Changing an antibody Fv against a pectate lyase superfamily protein

The target is a pectate lyase superfamily protein from Virgibacillus salinus: MVVRFCDSNGNDIHEIETQDIIGIISACKGEAVVFPKGHYTYSNHILSFYSKNDDKMSEELIVYLNKS

The starting Fv, numbered sequentially along each chain: VH: QVQLLESGGKLVKPGGSLRLSCAASGFLFKYREMIWIRQAPGKGLEWISYISPDSDTIIYADSLMGRFTISRDNAKNSLYLQMNSLRTEDTAVYYCAREGWHSKNNDRPLNYNPHWGQGTLVTVSS VL: DIVMTQSPLSLPVTPGEPASISCRSSQSVVNSYGNTLLEWYLQKPGQSPQLLIYLVSNRKSGVPDRFSGSGSGTDFTLKISRVEAEDAGVYYCMQDKHNRYTFGGGTKVEIK

Modelled complex:
């Protein structure tokens, strides 16, 4: 599954591929989420199932972060 | 940073062939639908083709069917357009683009984020 | 294919004045999930097109709130409440229903 990290304005920060969704969410809810661009804190997440104009469905986790 | 960099555009004679490449970085290319769009000098935008992440779905504009072939190599993060039987009306800047995503629940942004490359110029002339 | 018809083709605007661009689709652009697949792009001179509005009315992050989209069915409008010099360029509407993309013919906005 793809996990996409976004700032509060909806701008992409980073994305990863993982099968450990619970581990990623748990880690994000710690003290900080740190990237080379800066330090962030967890705001919320959305599990999104999407399909564009067909029956083939994809899934992603979007993690919204606030810049510290 | 998301980047799409087209290459391979050059001058070719009518009836010739040309392969365009698009190098992708800064995102998980293998999960994203990709498209080609072109723009003739001084003209509007014209969609060429679509390819799904696994290449299982490939769609072409009706006017170009049979002459152009879209493909991708997910191991190399690369998108391709093979153009055959080129005509003067194929003269254009060719853009590769990463498609954005839609959601049923649109009360707020869900990171809809299409991205276009800088384009590569193909000139078809005698 | 779904034909997208824009008007006007050219729109000279005095800085600080409003601008309005119309787009009409030949068929419904609503998908089976109820989403209206209508987008607006701006192409500034020498640049690639960039997204302004998606799903009729949602501004992409970083797009100023002077831009607004509206419409339903087959009739759509992009409005700029007060045009600035940086808004000059060609505006395109686009639909992508069935993963088949069609663009309007473009509206050139010029600052006078």
């Amino acid at each position: 599954m793809v996990v996409r990290f976004c700032d509060s304005n909806g701008n992409d920060i980073h994305e990863i591929e993982t099968q450990d969704i619970i581990g990623i969410i748990s880690a994000c809810k710690g003290e900080a989420v740190v990237f080379p661009k800066g330090h962030y804190t967890y705001s919320n997440h959305i599990l999104s199932f999407y399909s564009k104009n067909d029956d083939k469905m994809s899934e992603e986790l979007i993690v919204y972060l606030n810049k510290s | 940073q998301v980047q799409l960099l087209e290459s391979g555009g050059k001058l070719v004679k009518p009836g010739g062939s040309l392969r365009l490449s698009c190098a992708a970085s800064g995102f998980l290319f293998k999960y994203r639908e990709m498209i080609w769009i072109r723009q003739a000098p001084g003209k509007g935008l014209e969609w060429i083709s679509y390819i799904s992440p696994d290449s299982d779905t490939i769609i072409y504009a009706d006017s170009l069917m049979g002459r152009f072939t879209i493909s991708r190599d997910n191991a190399k993060n690369s998108l391709y357009l093979q153009m055959n039987s080129l005509r003067t009306e194929d003269t254009a800047v060719y853009y590769c683009a990463r498609e954005g995503w839609h959601s049923k629940n649109n009360d707020r942004p869900l990171n809809y984020n299409p991205h276009w490359g800088q384009g590569t110029l193909v000139t078809v002339s005698s | 294919d779904i034909v997208m018809t824009q008007s006007p083709l050219s729109l000279p605007v005095t800085p600080g004045e409003p601008a309005s661009i119309s787009c009409r689709s030949s068929q419904s652009v609503v998908n089976s999930y109820g989403n209206t697949l209508l987008e607006w792009y701006l192409q500034k001179p020498g640049q690639s097109p960039q997204l302004l509005i998606y799903l009729v009315s949602n501004r992409k992050s970083g797009v100023p709130d002077r831009f607004s989209g509206s419409g339903s069915g087959t009739d759509f409008t992009l409005k700029i409440s007060r045009v600035e010099a940086e808004d000059a360029g060609v505006y395109y509407c686009m639909q992508d229903k069935h993963n088949r993309y069609t663009f309007g013919g473009g509206t050139k906005v010029e600052i006078k």

Every structure and effect here is a computer prediction; no binding was measured.

True or false: heavy-chain F27H + light-chain L37S would cost some predicted binding. True. Phe27 only grazes the target's Glu15, and Leu37 its Asn53, yet the mutant cannot be placed reliably. Such faint contacts explain little; these hydrophobic residues may instead support the binder's own loops.

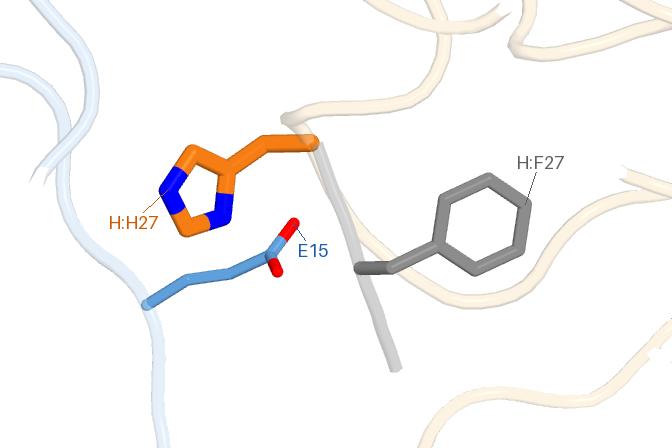
Heavy-chain F27H beside the target's Glu15, with old side chains gray, new ones orange and target residues blue. In every panel, a dashed line is a polar contact in that particular model; a bond that most other predictions lack is treated as absent in the text.

Does heavy-chain Y31G + light-chain Y33L + S61P increase predicted binding, decrease it or leave it unchanged? It decreases it. Tyr31 lies against the target's Val2 and hydrogen-bonds to its Glu17, Tyr33 rests on its Ser51, and Ser61 hydrogen-bonds to its Asn11 and Asn9 backbone. The replacements remove three hydroxyls and two rings, which may explain why no convincing pose emerges.

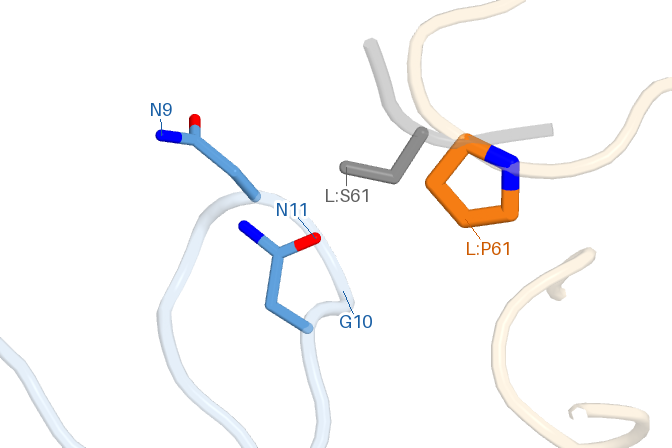
Light-chain S61P near the target's Asn9, Gly10 and Asn11.

Is heavy-chain L28S + Y31F + N111D a poorer predicted binder than the best design so far? Yes, and its placement is uncertain. Leu28, in CDR-H1, covers the target's Val2 and strand residues Glu15 to Glu17; serine offers much less surface. Phenylalanine cannot make Tyr31's hydrogen bond, and aspartate adds charge where Asn111 meets the target's Arg4 and Cys6. Any of these could be responsible.

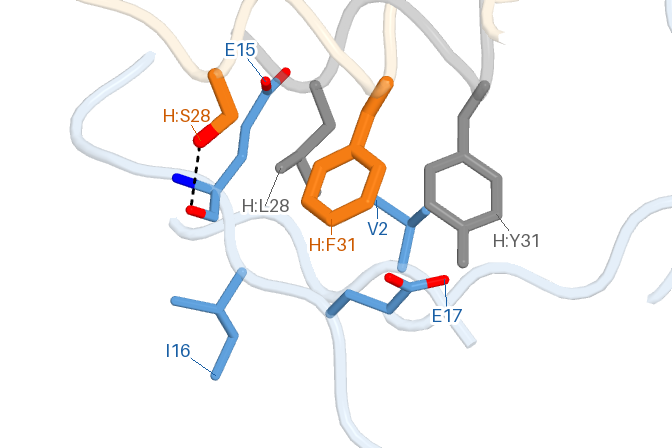
Heavy-chain L28S + Y31F with the target's Val2, Glu15, Ile16 and Glu17.

Would heavy-chain F27R + L28E + L110I improve predicted binding? Probably not; it looks worse, with no dependable pose. Glutamate replaces Leu28 beside the target's Glu15 and Glu17, plausibly trading packing for repulsion. Phe27 has little contact to lose, as does Leu110, which brushes the target's Ile46, Ile62 and Tyr64.

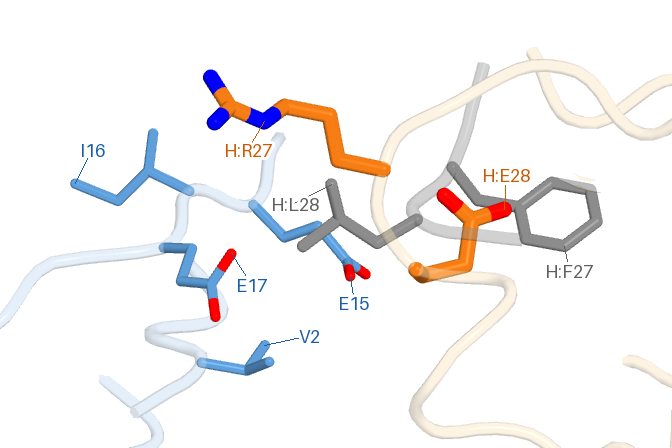
Heavy-chain F27R + L28E with the target's Val2, Glu15, Ile16 and Glu17.

Is the effect of heavy-chain L28Y + N111F on predicted affinity positive, negative or null? Negative. Leu28 and Asn111 both lie close enough for their backbones to hydrogen-bond to the target, at Glu15 and Arg4 respectively. Rings may be too bulky there, though the mutant's geometry is too uncertain to tell.

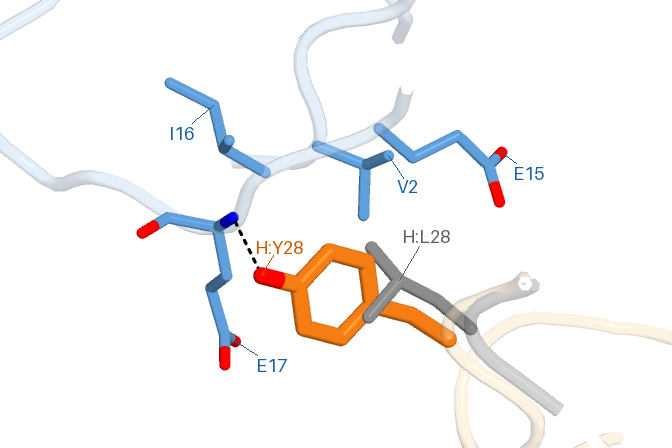
Heavy-chain L28Y with the target's Val2, Glu15, Ile16 and Glu17.

True or false: heavy-chain Y31L + R108W + light-chain K97H would weaken predicted binding. True, and no reliable pose is found. Leucine cannot reproduce Tyr31's hydrogen bond to the target's Glu17. Tryptophan puts a rigid ring where flexible Arg108 leans on the target's Ile46, while Lys97 only skims its Asn53. Their separate effects are unknown.

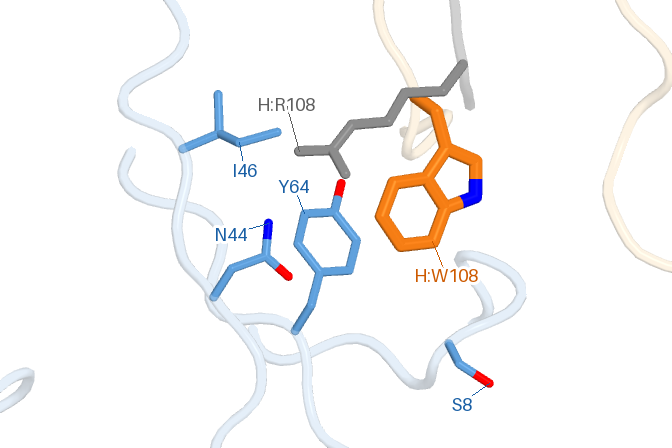
Heavy-chain R108W near the target's Asn44, Ile46 and Tyr64.

With heavy-chain K30Y + Y31G, does predicted binding rise, fall or hold? It falls. Lys30 forms a salt bridge with the target's Glu17, and Tyr31 hydrogen-bonds to the same residue. Removing both partners is a likely reason, and the new tyrosine next door does not secure a pose.

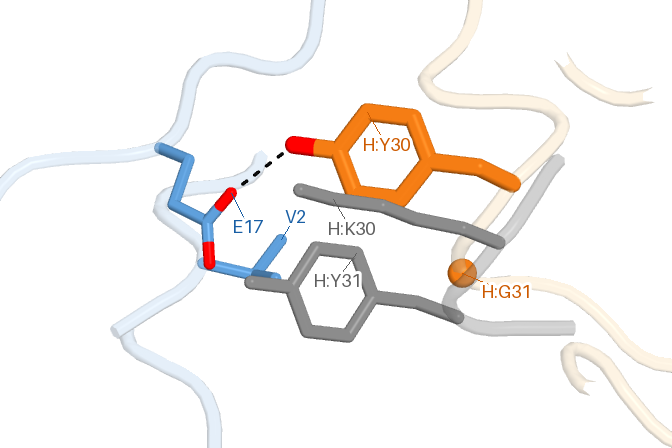
Heavy-chain K30Y + Y31G with the target's Val2 and Glu17.

Is heavy-chain T57K + light-chain Y33N predicted to bind more poorly than the best design so far? No, it binds better in the model, and both changes are kept. Thr57, in CDR-H2, has no lasting contact, whereas the longer, positive lysine forms a salt bridge with the target's Asp55. In CDR-L1, Asn33 hydrogen-bonds to the backbone of the target's Ser51, where tyrosine merely rested. Both seem suited to this polar loop, although heavy-chain His102 and light-chain Tyr101 lose contact with its Lys52.

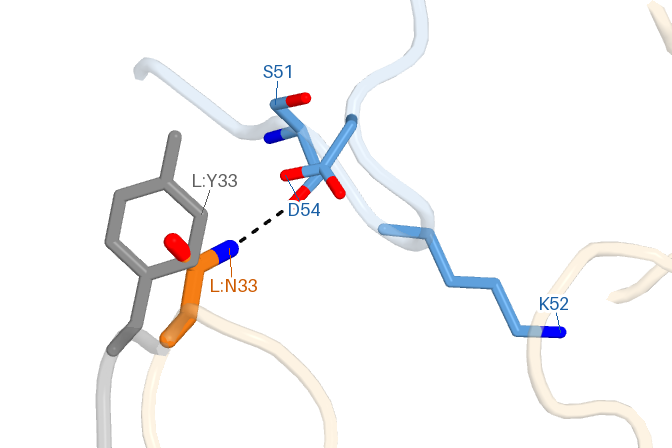
Light-chain Y33N with the target's Ser51, Lys52 and Asp54.

Would heavy-chain K57H + R98N + light-chain S61L make a stronger predicted binder? Probably not; it looks far worse and has no trustworthy pose. Mostly neutral histidine is a poor substitute in Lys57's salt bridge, and leucine cannot make Ser61's hydrogen bond to the target's Asn11. Arg98 by now only brushes the target's Asp12.

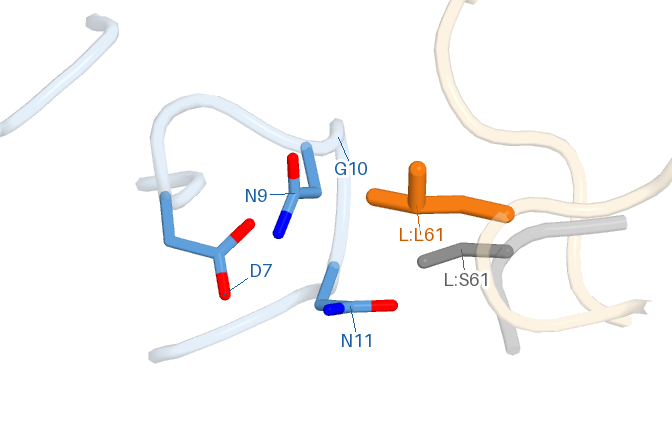
Light-chain S61L near the target's Asp7, Asn9, Gly10 and Asn11.

Is the predicted effect of heavy-chain K57N + N113G + light-chain S32R on affinity positive, negative or null? Negative. Arg32 turns serine's hydrogen bond with the target's Asp54 into a salt bridge. However, Asn57 hardly reaches the target's Asp55, Gly113 gives up the hydrogen bond to its Asp12, and light-chain Asn31 and Leu37 let go of its Lys52. The losses apparently outweigh the gain.

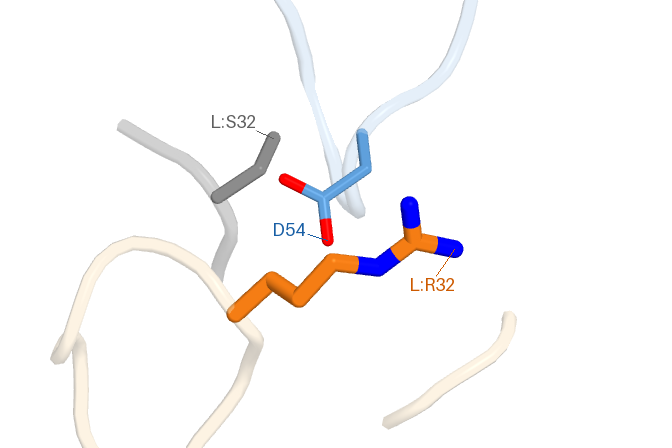
Light-chain S32R with the target's Asp54.

True or false: heavy-chain W101L + N105Y + light-chain N35D would sacrifice some predicted binding. False; it gains, and all three changes carry forward. In CDR-H3, Trp101 spans the target's Tyr50, Ser58 and Glu60, while leucine keeps only Tyr50. Tyr105 lays a ring against the target's Ile46, where asparagine had no steady partner, and Asp35 turns a glancing contact with its Tyr50 into a hydrogen bond. Heavy-chain Arg32 also gains a salt bridge to the target's Glu60, though heavy-chain Asn113 loses its hydrogen bond. Better coverage of the target's strands may explain the gain.

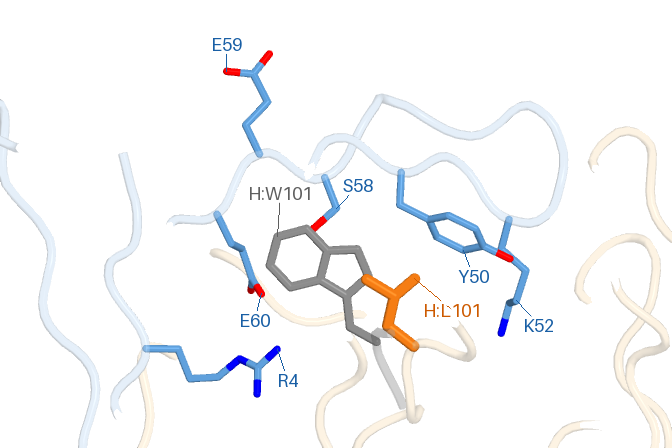
Heavy-chain W101L near the target's Tyr50, Lys52, Ser58 and Glu60.

Does heavy-chain H102P + L110H raise predicted binding, lower it or leave it unchanged? It is about unchanged, so the pair is not adopted. His102 scarcely meets the target's Tyr50, whereas proline sits against its Lys52. His110 keeps leucine's contact with the target's Ile46 and swaps Ile62 for Tyr64, but drops a backbone hydrogen bond to Arg4. Heavy-chain Asn113 regains its hydrogen bond while heavy-chain Arg32 loses its salt bridge, so the trades seem to cancel.

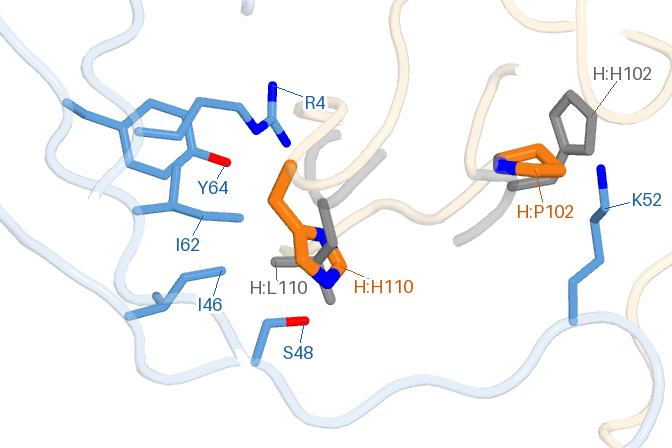
Heavy-chain H102P + L110H near the target's Arg4, Ile46, Lys52, Ile62 and Tyr64.

Is heavy-chain H102P + K104Y + L110H a poorer predicted binder than the best design so far? No, a better one, and all three changes stay. The pose shifts: Pro102 settles against the target's Tyr50, and His110 moves from its Ile46 and Ile62 to Gly10 and Tyr64. Heavy-chain Arg32 loses its salt bridge but also escapes the like charge of the target's Arg4. Only K104Y separates this mutant from the previous one, so it makes the difference in this setting. Lys104 had no stable contact and tyrosine just grazes the target's Ile46 and Tyr64, suggesting an indirect effect on how CDR-H3 sits.

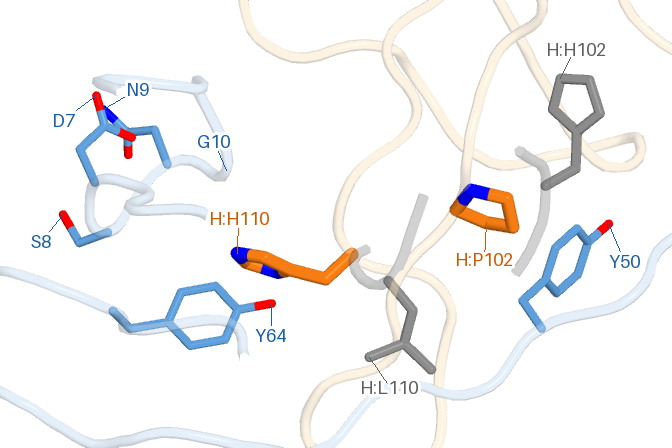
Heavy-chain H102P + L110H near the target's Asn9, Gly10, Tyr50 and Tyr64.

Would heavy-chain K57T + P102F + H110V strengthen predicted binding? Probably not; it looks much worse. Thr57 forfeits the salt bridge to the target's Asp55, and Val110 leaves its Gly10 and retains little contact with its Tyr64. Phe102 adds the target's Lys52 to proline's Tyr50 contact, but heavy-chain Leu101 loses its hold on that tyrosine, perhaps crowded out.

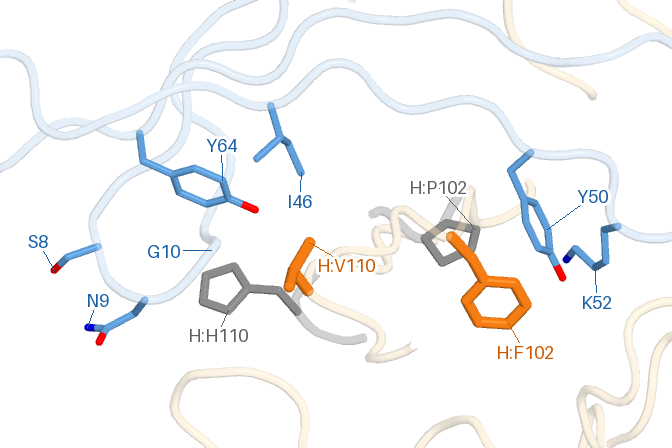
Heavy-chain P102F + H110V near the target's Gly10, Tyr50, Lys52 and Tyr64.

Is the effect of heavy-chain L28W + N111E + light-chain L37P on predicted affinity positive, negative or null? Strongly negative, with no credible pose. Tryptophan may overfill Leu28's site, glutamate cannot donate Asn111's side-chain hydrogen bond, now to the target's Gly10 backbone, and proline may distort CDR-L1 where Leu37 touches the target's Lys52.

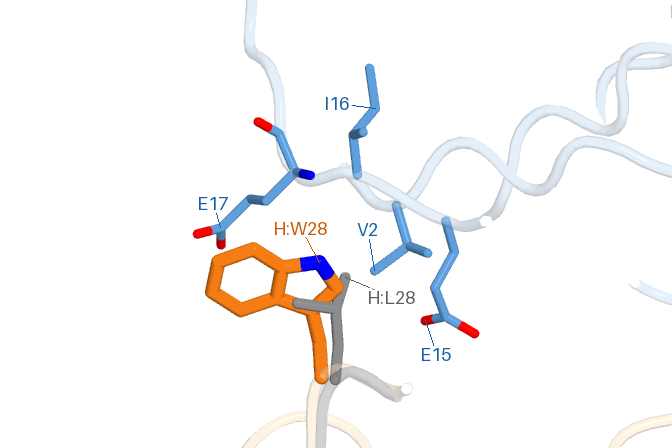
Heavy-chain L28W with the target's Val2, Glu15, Ile16 and Glu17.

The best design overall carries heavy-chain T57K + W101L + H102P + K104Y + N105Y + L110H and light-chain Y33N + N35D. It is predicted to bind far better than the start, with a confidently modelled interface: VH: QVQLLESGGKLVKPGGSLRLSCAASGFLFKYREMIWIRQAPGKGLEWISYISPDSDKIIYADSLMGRFTISRDNAKNSLYLQMNSLRTEDTAVYYCAREGLPSYYNDRPHNYNPHWGQGTLVTVSS VL: DIVMTQSPLSLPVTPGEPASISCRSSQSVVNSNGDTLLEWYLQKPGQSPQLLIYLVSNRKSGVPDRFSGSGSGTDFTLKISRVEAEDAGVYYCMQDKHNRYTFGGGTKVEIK

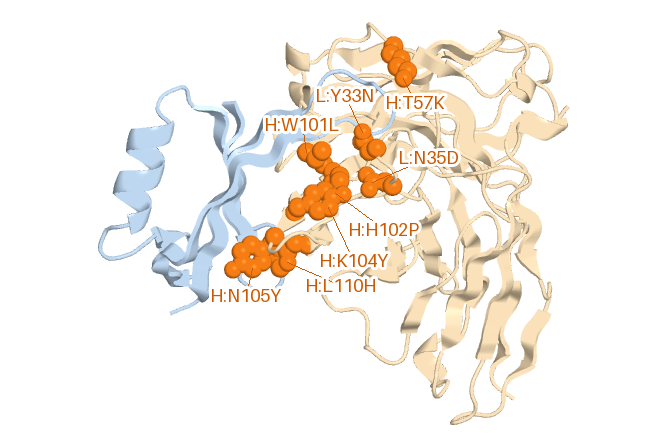
The final complex, with the target pale blue, the binder pale orange and changed side chains as orange spheres.

The predictions favor keeping heavy-chain Leu28, Lys30 and Tyr31 against the target's Val2 and Glu15 to Glu17, supplying a medium hydrophobic side chain, a positive charge and a ring with a hydroxyl. On the target's Ser51 to Asp55 loop, they favor complementary charges: heavy-chain Lys57 for Asp55, and heavy-chain Glu99 and light-chain Asp96 for Lys52. Small polar light-chain residues at 31 to 33 and 99 add hydrogen bonds there.

In CDR-H3, they favor compact Leu101 and Pro102 against the target's Tyr50, and rings at 104, 105 and 110 near its Tyr64. Heavy-chain Asn111 and Asn113 and light-chain Ser61 provide hydrogen bonds to the target's Gly10 to Asp12 loop.

They argue against replacing heavy-chain Leu28, Tyr31 or Asn111, removing the charge at heavy-chain 57, or making light-chain 61 nonpolar. Because these changes always came with others, each warning is an inference rather than an isolated effect.